Minibinder variants against a Rokubacteria methyltransferase domain-containing protein

The starting binder, 66 residues long, covered a largely hydrophobic helix face and the neighbouring N-terminal stretch of a methyltransferase domain-containing protein from a Candidatus Rokubacteria bacterium. All structures and outcomes here were computed, and none was measured.

Target: MIGGEIQSVYFPGGDWAPAQREYWARALAPARGLPRRPRVLLVGLGGGTQIHLLRRAIERARITVVEHDPLVIRIAQDWFGLAAQDGLEILCADAAAAVRRLRLGRHRFDFIMDDISYAAPPADAIGLARGLARLLAPRGTIVLNQHQRPAAQAVAEAVTDLLPSVRLERVGRSVENVLVVARRWAR

Starting binder: MKKTLKVNGKEYKIVKRFKNSDGEIIQYRIKLDDGSEKTVLEARRPGQEPQWFTSDEFGNPVKVDQ

This is the structural model for those sequences.
């Protein structure tokens, strides 16, 4: 089961626990190097925190979000300021199905954030990671959130043949979050 | 560990729990009498207490009064 889970449901202007502020800062750090009108793919919507943060940093980002749960979408739109707006597309679909459709449409993204595969069986998480890696534009960056180091290592190993630069980044103290950060360009 | 969740006066079997980075449960999947599943989730807005939501039979958000 991929695409059925959310990381958190928080509004960006509020007080954040320090760990949550660190998570978003670390996960979205690669966005600072994006082109002026980047294409961004977000897998998992949650409360839309990453969308608001990206819009604050890059006003002209073209954001595609994949979320399979219509309730999550409705709440984000009704309660968290994500009603219809230019440059934001929300796809209500299973993540694997959405990736297949985006690949068939030859879509490419400058930044991809996967915030759902940590809750999937390992084989599904790996399959999603590989599918997402193939959606990266030249010089693109992907961030894959995992909760356990062995899972992060397995995901990192699974994309190494597709992406020349892969690293692991631990975030947080009380709950392990391990980000797999990979790029089309070696650094 | 809790096996059921009371939602607006009715007990449902919990199928899955979702936690935030602090370990707090922020979402459930529950099983309905017809075997289908639906979501119960927490939403937080600045300056307000957290509010729980689920969907009604038409897919509309409804508040959960625990």

The binder's strands lay across the target's Leu71, Val72, Ile75 and Trp79, with polar contacts to the target's Asp69 and Arg74. Each variant replaced binder residues in the working design, the best one up to that point.

Variant 1. Leu41 to Glu, Ala43 to Val and Phe53 to Tyr changed the strands facing the helix. Leu41 had rested on the target's Leu71, Val72 and Ile75, and Phe53 on its Ile75 and Trp79, while Ala43 made little contact. The variant came out behind in the prediction, with no reliable pose. Burying a glutamate was a plausible cause, though the replacements were not separated.

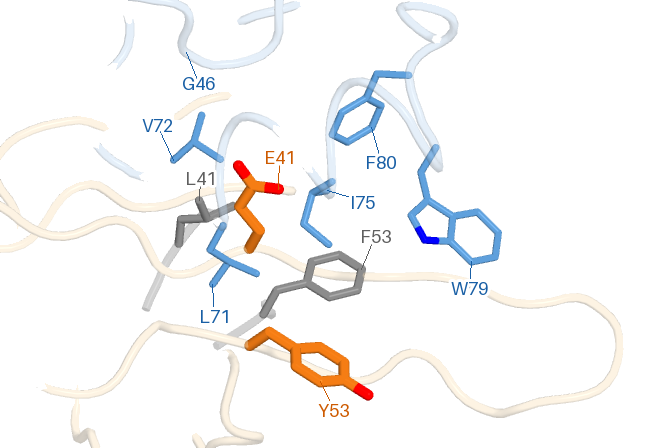
Leu41 to Glu and Phe53 to Tyr near the target's Leu71, Val72, Ile75 and Trp79, with old side chains gray, new ones orange and target residues blue. These views use one predicted model apiece and draw its polar contacts as dashes; the text follows the consensus of the predictions, so the two can differ.

Variant 2. Phe18 to Leu, Asn20 to Asp and Asn60 to Asp came together. Strand residue Phe18 and loop residue Asn20 had grazed the target's N-terminal stretch, and strand residue Asn60 had hydrogen-bonded to its Arg74. The prediction put this variant far ahead, and it became the working design. In a shifted pose, Leu18 met the target's Tyr118, Asp20 packed on its Gly46 and bonded to its Gly47 backbone, and Asp60 formed a salt bridge with its Arg74. Binder Ser21 also reached the target's Tyr23 and Asp115. The new loop contacts and charge pair probably helped, but no single replacement could be credited.

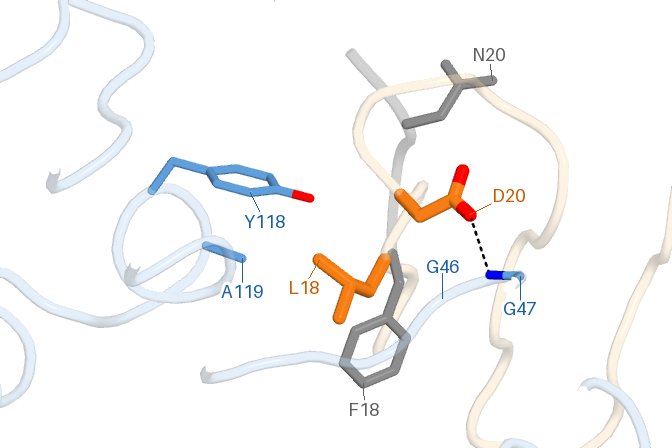
Asn20 to Asp and Phe18 to Leu by the target's Gly46, Gly47 and Tyr118, with the old binder laid onto the new pose.

Variant 3. Glu24 to Thr shortened a loop residue that had hydrogen-bonded to the target's Thr49 and touched its Phe80. This came out ahead in the prediction and was kept. Thr24 retained the packing but lost the bond, so a small, uncharged residue may simply have sat more comfortably beside the aromatic ring.

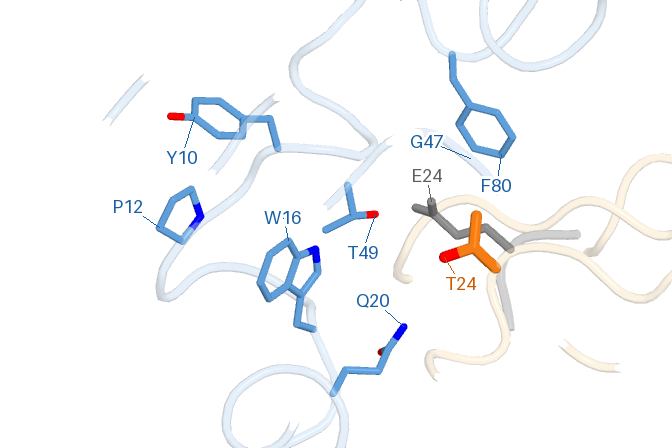
Glu24 to Thr near the target's Gly47, Thr49 and Phe80.

Variant 4. Ala43 to Asp altered a strand position that by now lay against the target's Trp79 and Phe80. It fell far behind in the prediction. No dependable pose emerged, probably because a carboxylate pressed against these rings would lose water without gaining a charged partner.

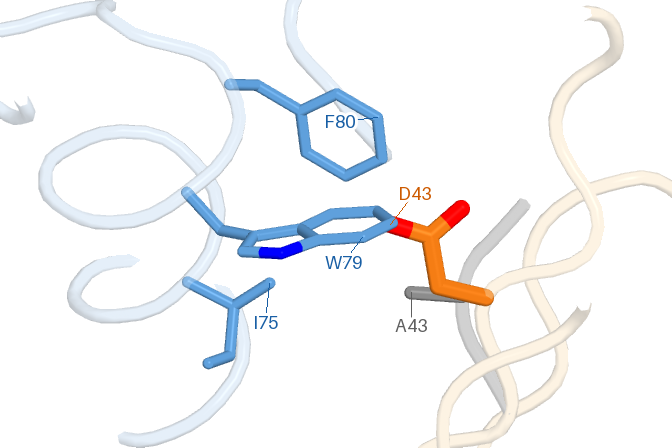
Ala43 to Asp by the target's Trp79 and Phe80, with the variant laid onto the earlier design's pose.

Variant 5. Thr54 to Ser removed a methyl group from a strand residue that only brushed the target's Leu71. The prediction was about level, and Thr54 stayed. Serine was equally peripheral, suggesting that the methyl contributed little.

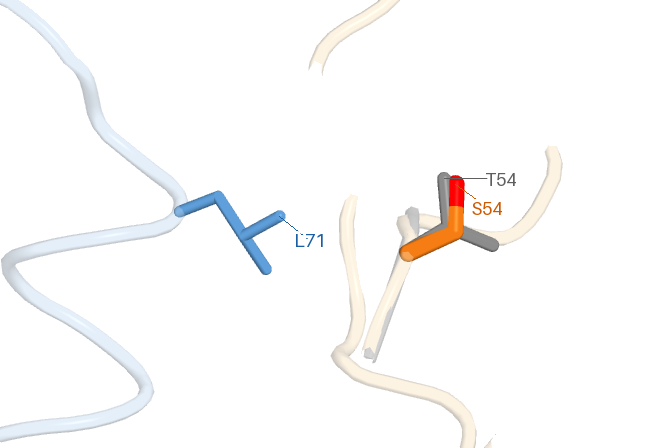
Thr54 to Ser near the target's Leu71.

Variant 6. Ser21 to Phe replaced a loop residue that had packed on the target's Tyr23 and hydrogen-bonded to its Asp115 and Asn145. In the prediction it came out behind. The ring touched the target's Tyr23, Val175 and Asn177, but this packing apparently did not repay the loss of the hydroxyl's bonds.

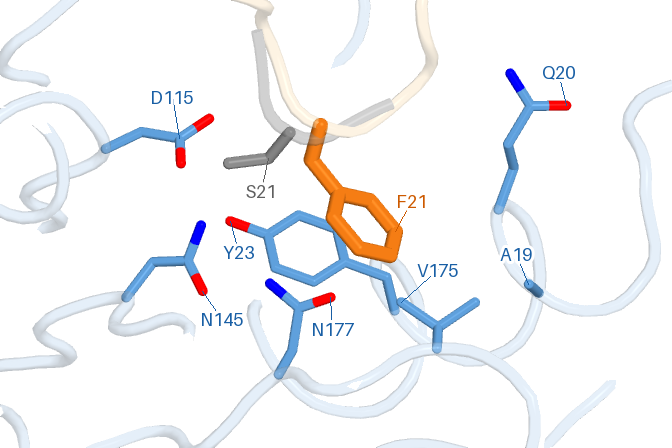
Ser21 to Phe among the target's Tyr23, Asp115, Asn145, Val175 and Asn177.

Variant 7. Asp20 to Lys reversed the charge of a loop residue by then only loosely touching the target's Gly46, Gly47 and Tyr118. The variant moved ahead in the prediction and became the working design. Lys20 formed a salt bridge with the target's Glu67, bonded to its Leu45 backbone and packed along its Leu45, Gly46 and Val72. Binder Asp22 and Thr24 also gained bonds to the target's Gly47 backbone. Lysine's length and positive tip seemed to suit an acidic site that aspartate could not use.

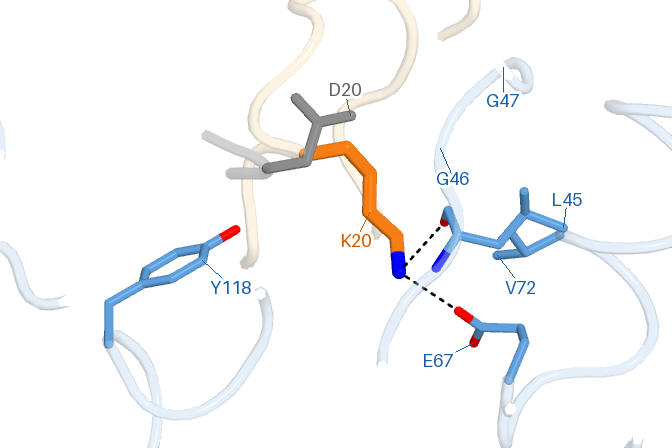
Asp20 to Lys near the target's Leu45, Gly46, Glu67 and Val72.

Variant 8. Thr39 to Asp, Phe53 to Leu and Asp60 to Lys changed strand residues along the helix. Thr39 had bonded to the target's Asp69 and touched its Leu71, Phe53 had covered its Ile75 and Trp79, and Asp60 had paired with its Arg74. The combination landed far behind in the prediction, without a trustworthy pose. Like charges facing the target's Asp69 and Arg74, or the missing ring, could each have contributed.

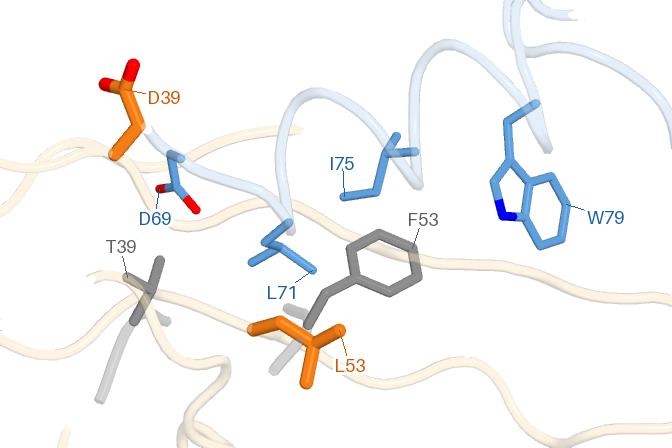
Phe53 to Leu and Thr39 to Asp near the target's Asp69, Leu71, Ile75 and Trp79.

Variant 9. Lys20 to Arg, Gln27 to Phe and Leu41 to Met were combined. Lys20 had paired with the target's Glu67, strand residue Gln27 had bonded to its Asp69, and Leu41 had packed on its helix. This variant came out far behind in the prediction and could not be placed reliably. Phenylalanine could not supply glutamine's bond, and the other side chains may have fitted poorly, but the causes remained entangled.

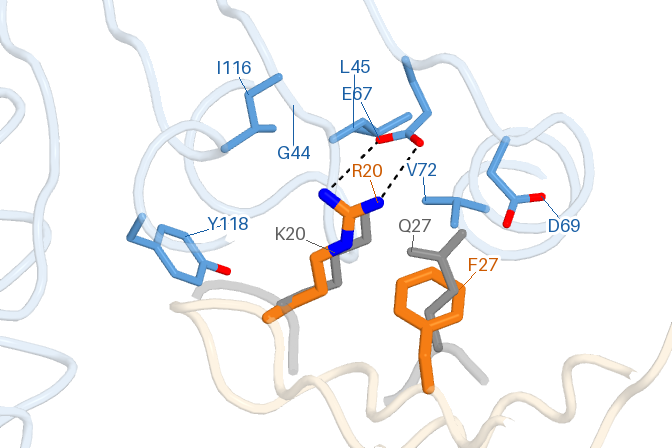
Lys20 to Arg and Gln27 to Phe near the target's Leu45, Glu67 and Asp69.

Variant 10. Ser21 to Pro, Arg45 to Glu and Pro61 to Tyr were made at once. Ser21 had bonded to the target's Gln20 and Asp115, loop residue Arg45 had lain on its Trp79 and Phe80, and strand residue Pro61 on its Leu71, Arg74 and Ile75. The prediction left this set far behind. Pro21, lacking a hydroxyl and backbone NH, lost serine's bonds, and Glu45 scarcely reached the rings. Tyr61 added bonds to the target's Asp78 and Trp79, but the losses apparently outweighed any benefit.

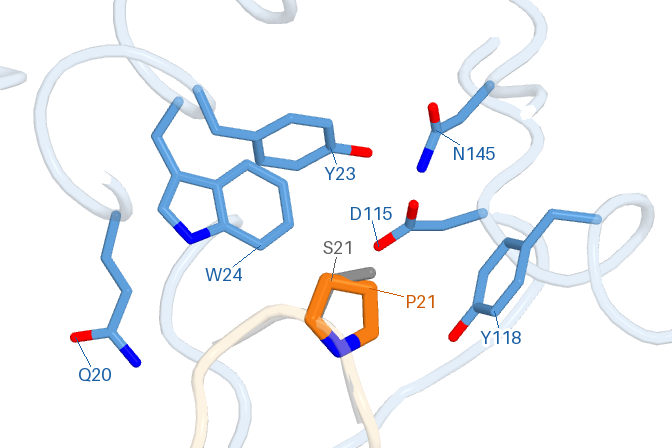
Ser21 to Pro near the target's Gln20, Tyr23 and Asp115.

Variant 11. Arg44 to Asn changed a loop residue on the fringe of the target's Trp79 and Phe80. It drew roughly level in the prediction and was not adopted. Asparagine also made little contact, so this position probably mattered little.

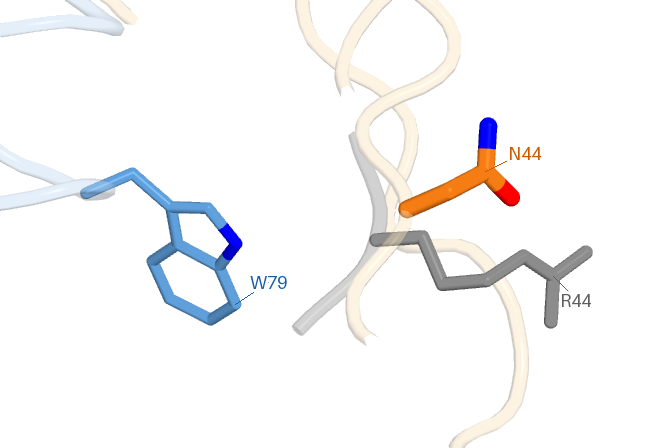
Arg44 to Asn near the target's Trp79.

Variant 12. Phe53 to Arg put a positive side chain where the ring had covered the target's Ile75 and Trp79. The result was far behind in the prediction, with no reliable pose. Although arginine can stack on tryptophan, it was probably a poor partner for the adjoining isoleucine.

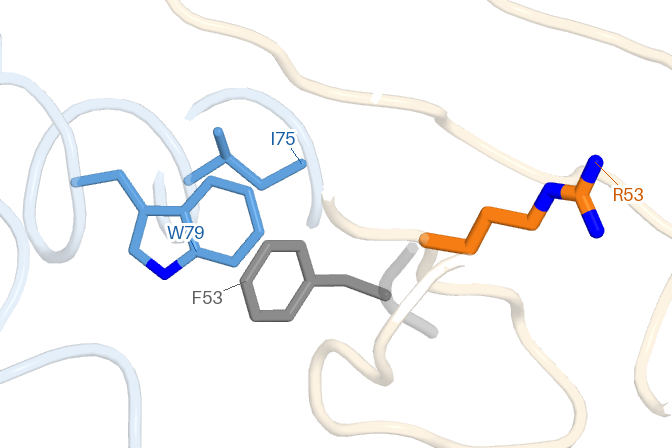
Phe53 to Arg beside the target's Ile75 and Trp79.

Variant 13. Phe53 to Glu placed a negative side chain over the same target residues. It too came out far behind in the prediction, and its placement was uncertain. The setback with either charge suggested a need for nonpolar packing here.

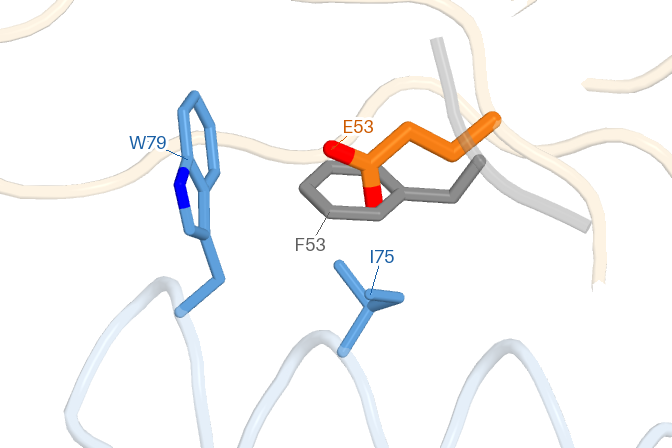
Phe53 to Glu beside the target's Ile75 and Trp79, with the variant laid onto the earlier design's pose.

Variant 14. Gln27 to Arg lengthened the strand residue that had bonded to the target's Asp69. The prediction hardly moved, and Gln27 remained. Arg27 made a salt bridge with the target's Asp69 and bonded to its His68, but these extra contacts did not explain the level outcome.

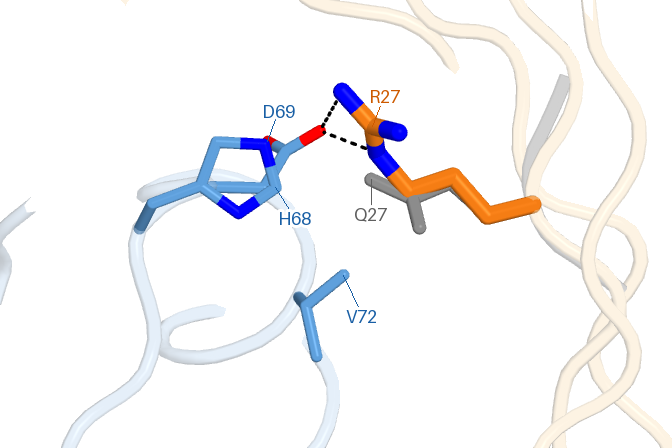
Gln27 to Arg near the target's His68 and Asp69.

Variant 15. Asp22 to Ala trimmed a loop residue that had touched the target's Trp24 and bonded to its Thr49 and Gly47 backbone. The variant dropped far behind in the prediction. Ala22 instead met the target's Gln20 and Tyr23, while binder Lys20 lost contact with the target's Leu45 and Gly46. The aspartate had probably anchored the whole loop.

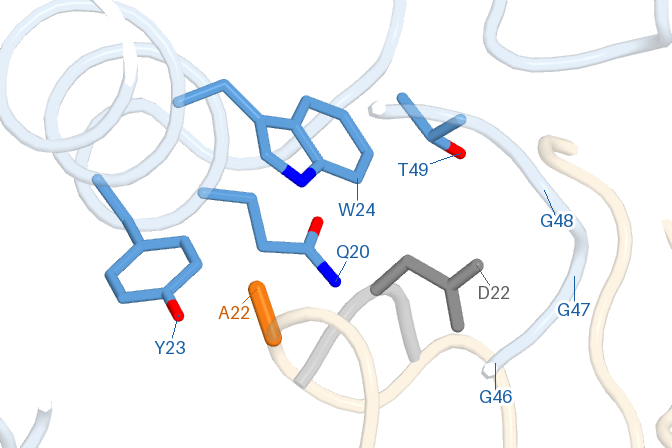
Asp22 to Ala near the target's Gln20, Tyr23, Trp24, Gly47 and Thr49.

The best design overall was variant 7, carrying Phe18 to Leu, Asn20 to Lys, Glu24 to Thr and Asn60 to Asp. It finished far ahead of the start in the prediction, with a confidently modelled interface.

Final binder: MKKTLKVNGKEYKIVKRLKKSDGTIIQYRIKLDDGSEKTVLEARRPGQEPQWFTSDEFGDPVKVDQ

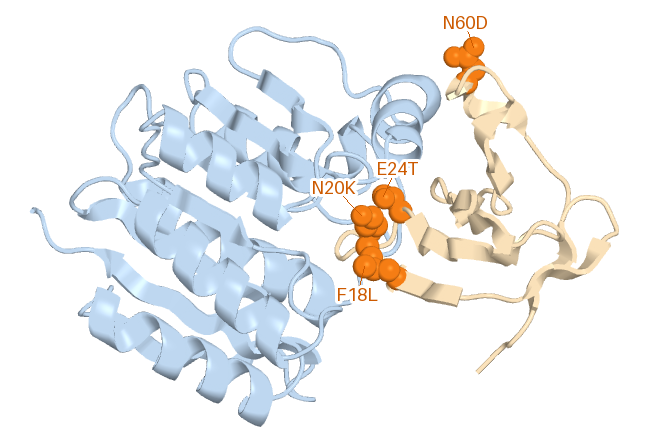
The final complex, with the target pale blue, the binder pale orange and side chains differing from the start as orange spheres.

Over the target's helix, the predictions favored nonpolar binder residues: Phe53 on the target's Ile75 and Trp79, Ala43 against its Trp79 and Phe80, and, less directly tested, Leu41 on its Leu71, Val72 and Ile75. In the binder's loop they favored Lys20 reaching the target's Glu67, Ser21 bonding to its Asp115, Asp22 holding its Gly47 and Thr49, and a compact Thr24 beside its Phe80. Binder Asp60 complemented the target's Arg74, though it was never tested alone, and glutamine or arginine at binder position 27 served the target's Asp69 about equally. The predictions argued against charges at binder positions 43 and 53, and against trading the hydrogen bonds of binder Ser21 or Asp22 for nonpolar contact.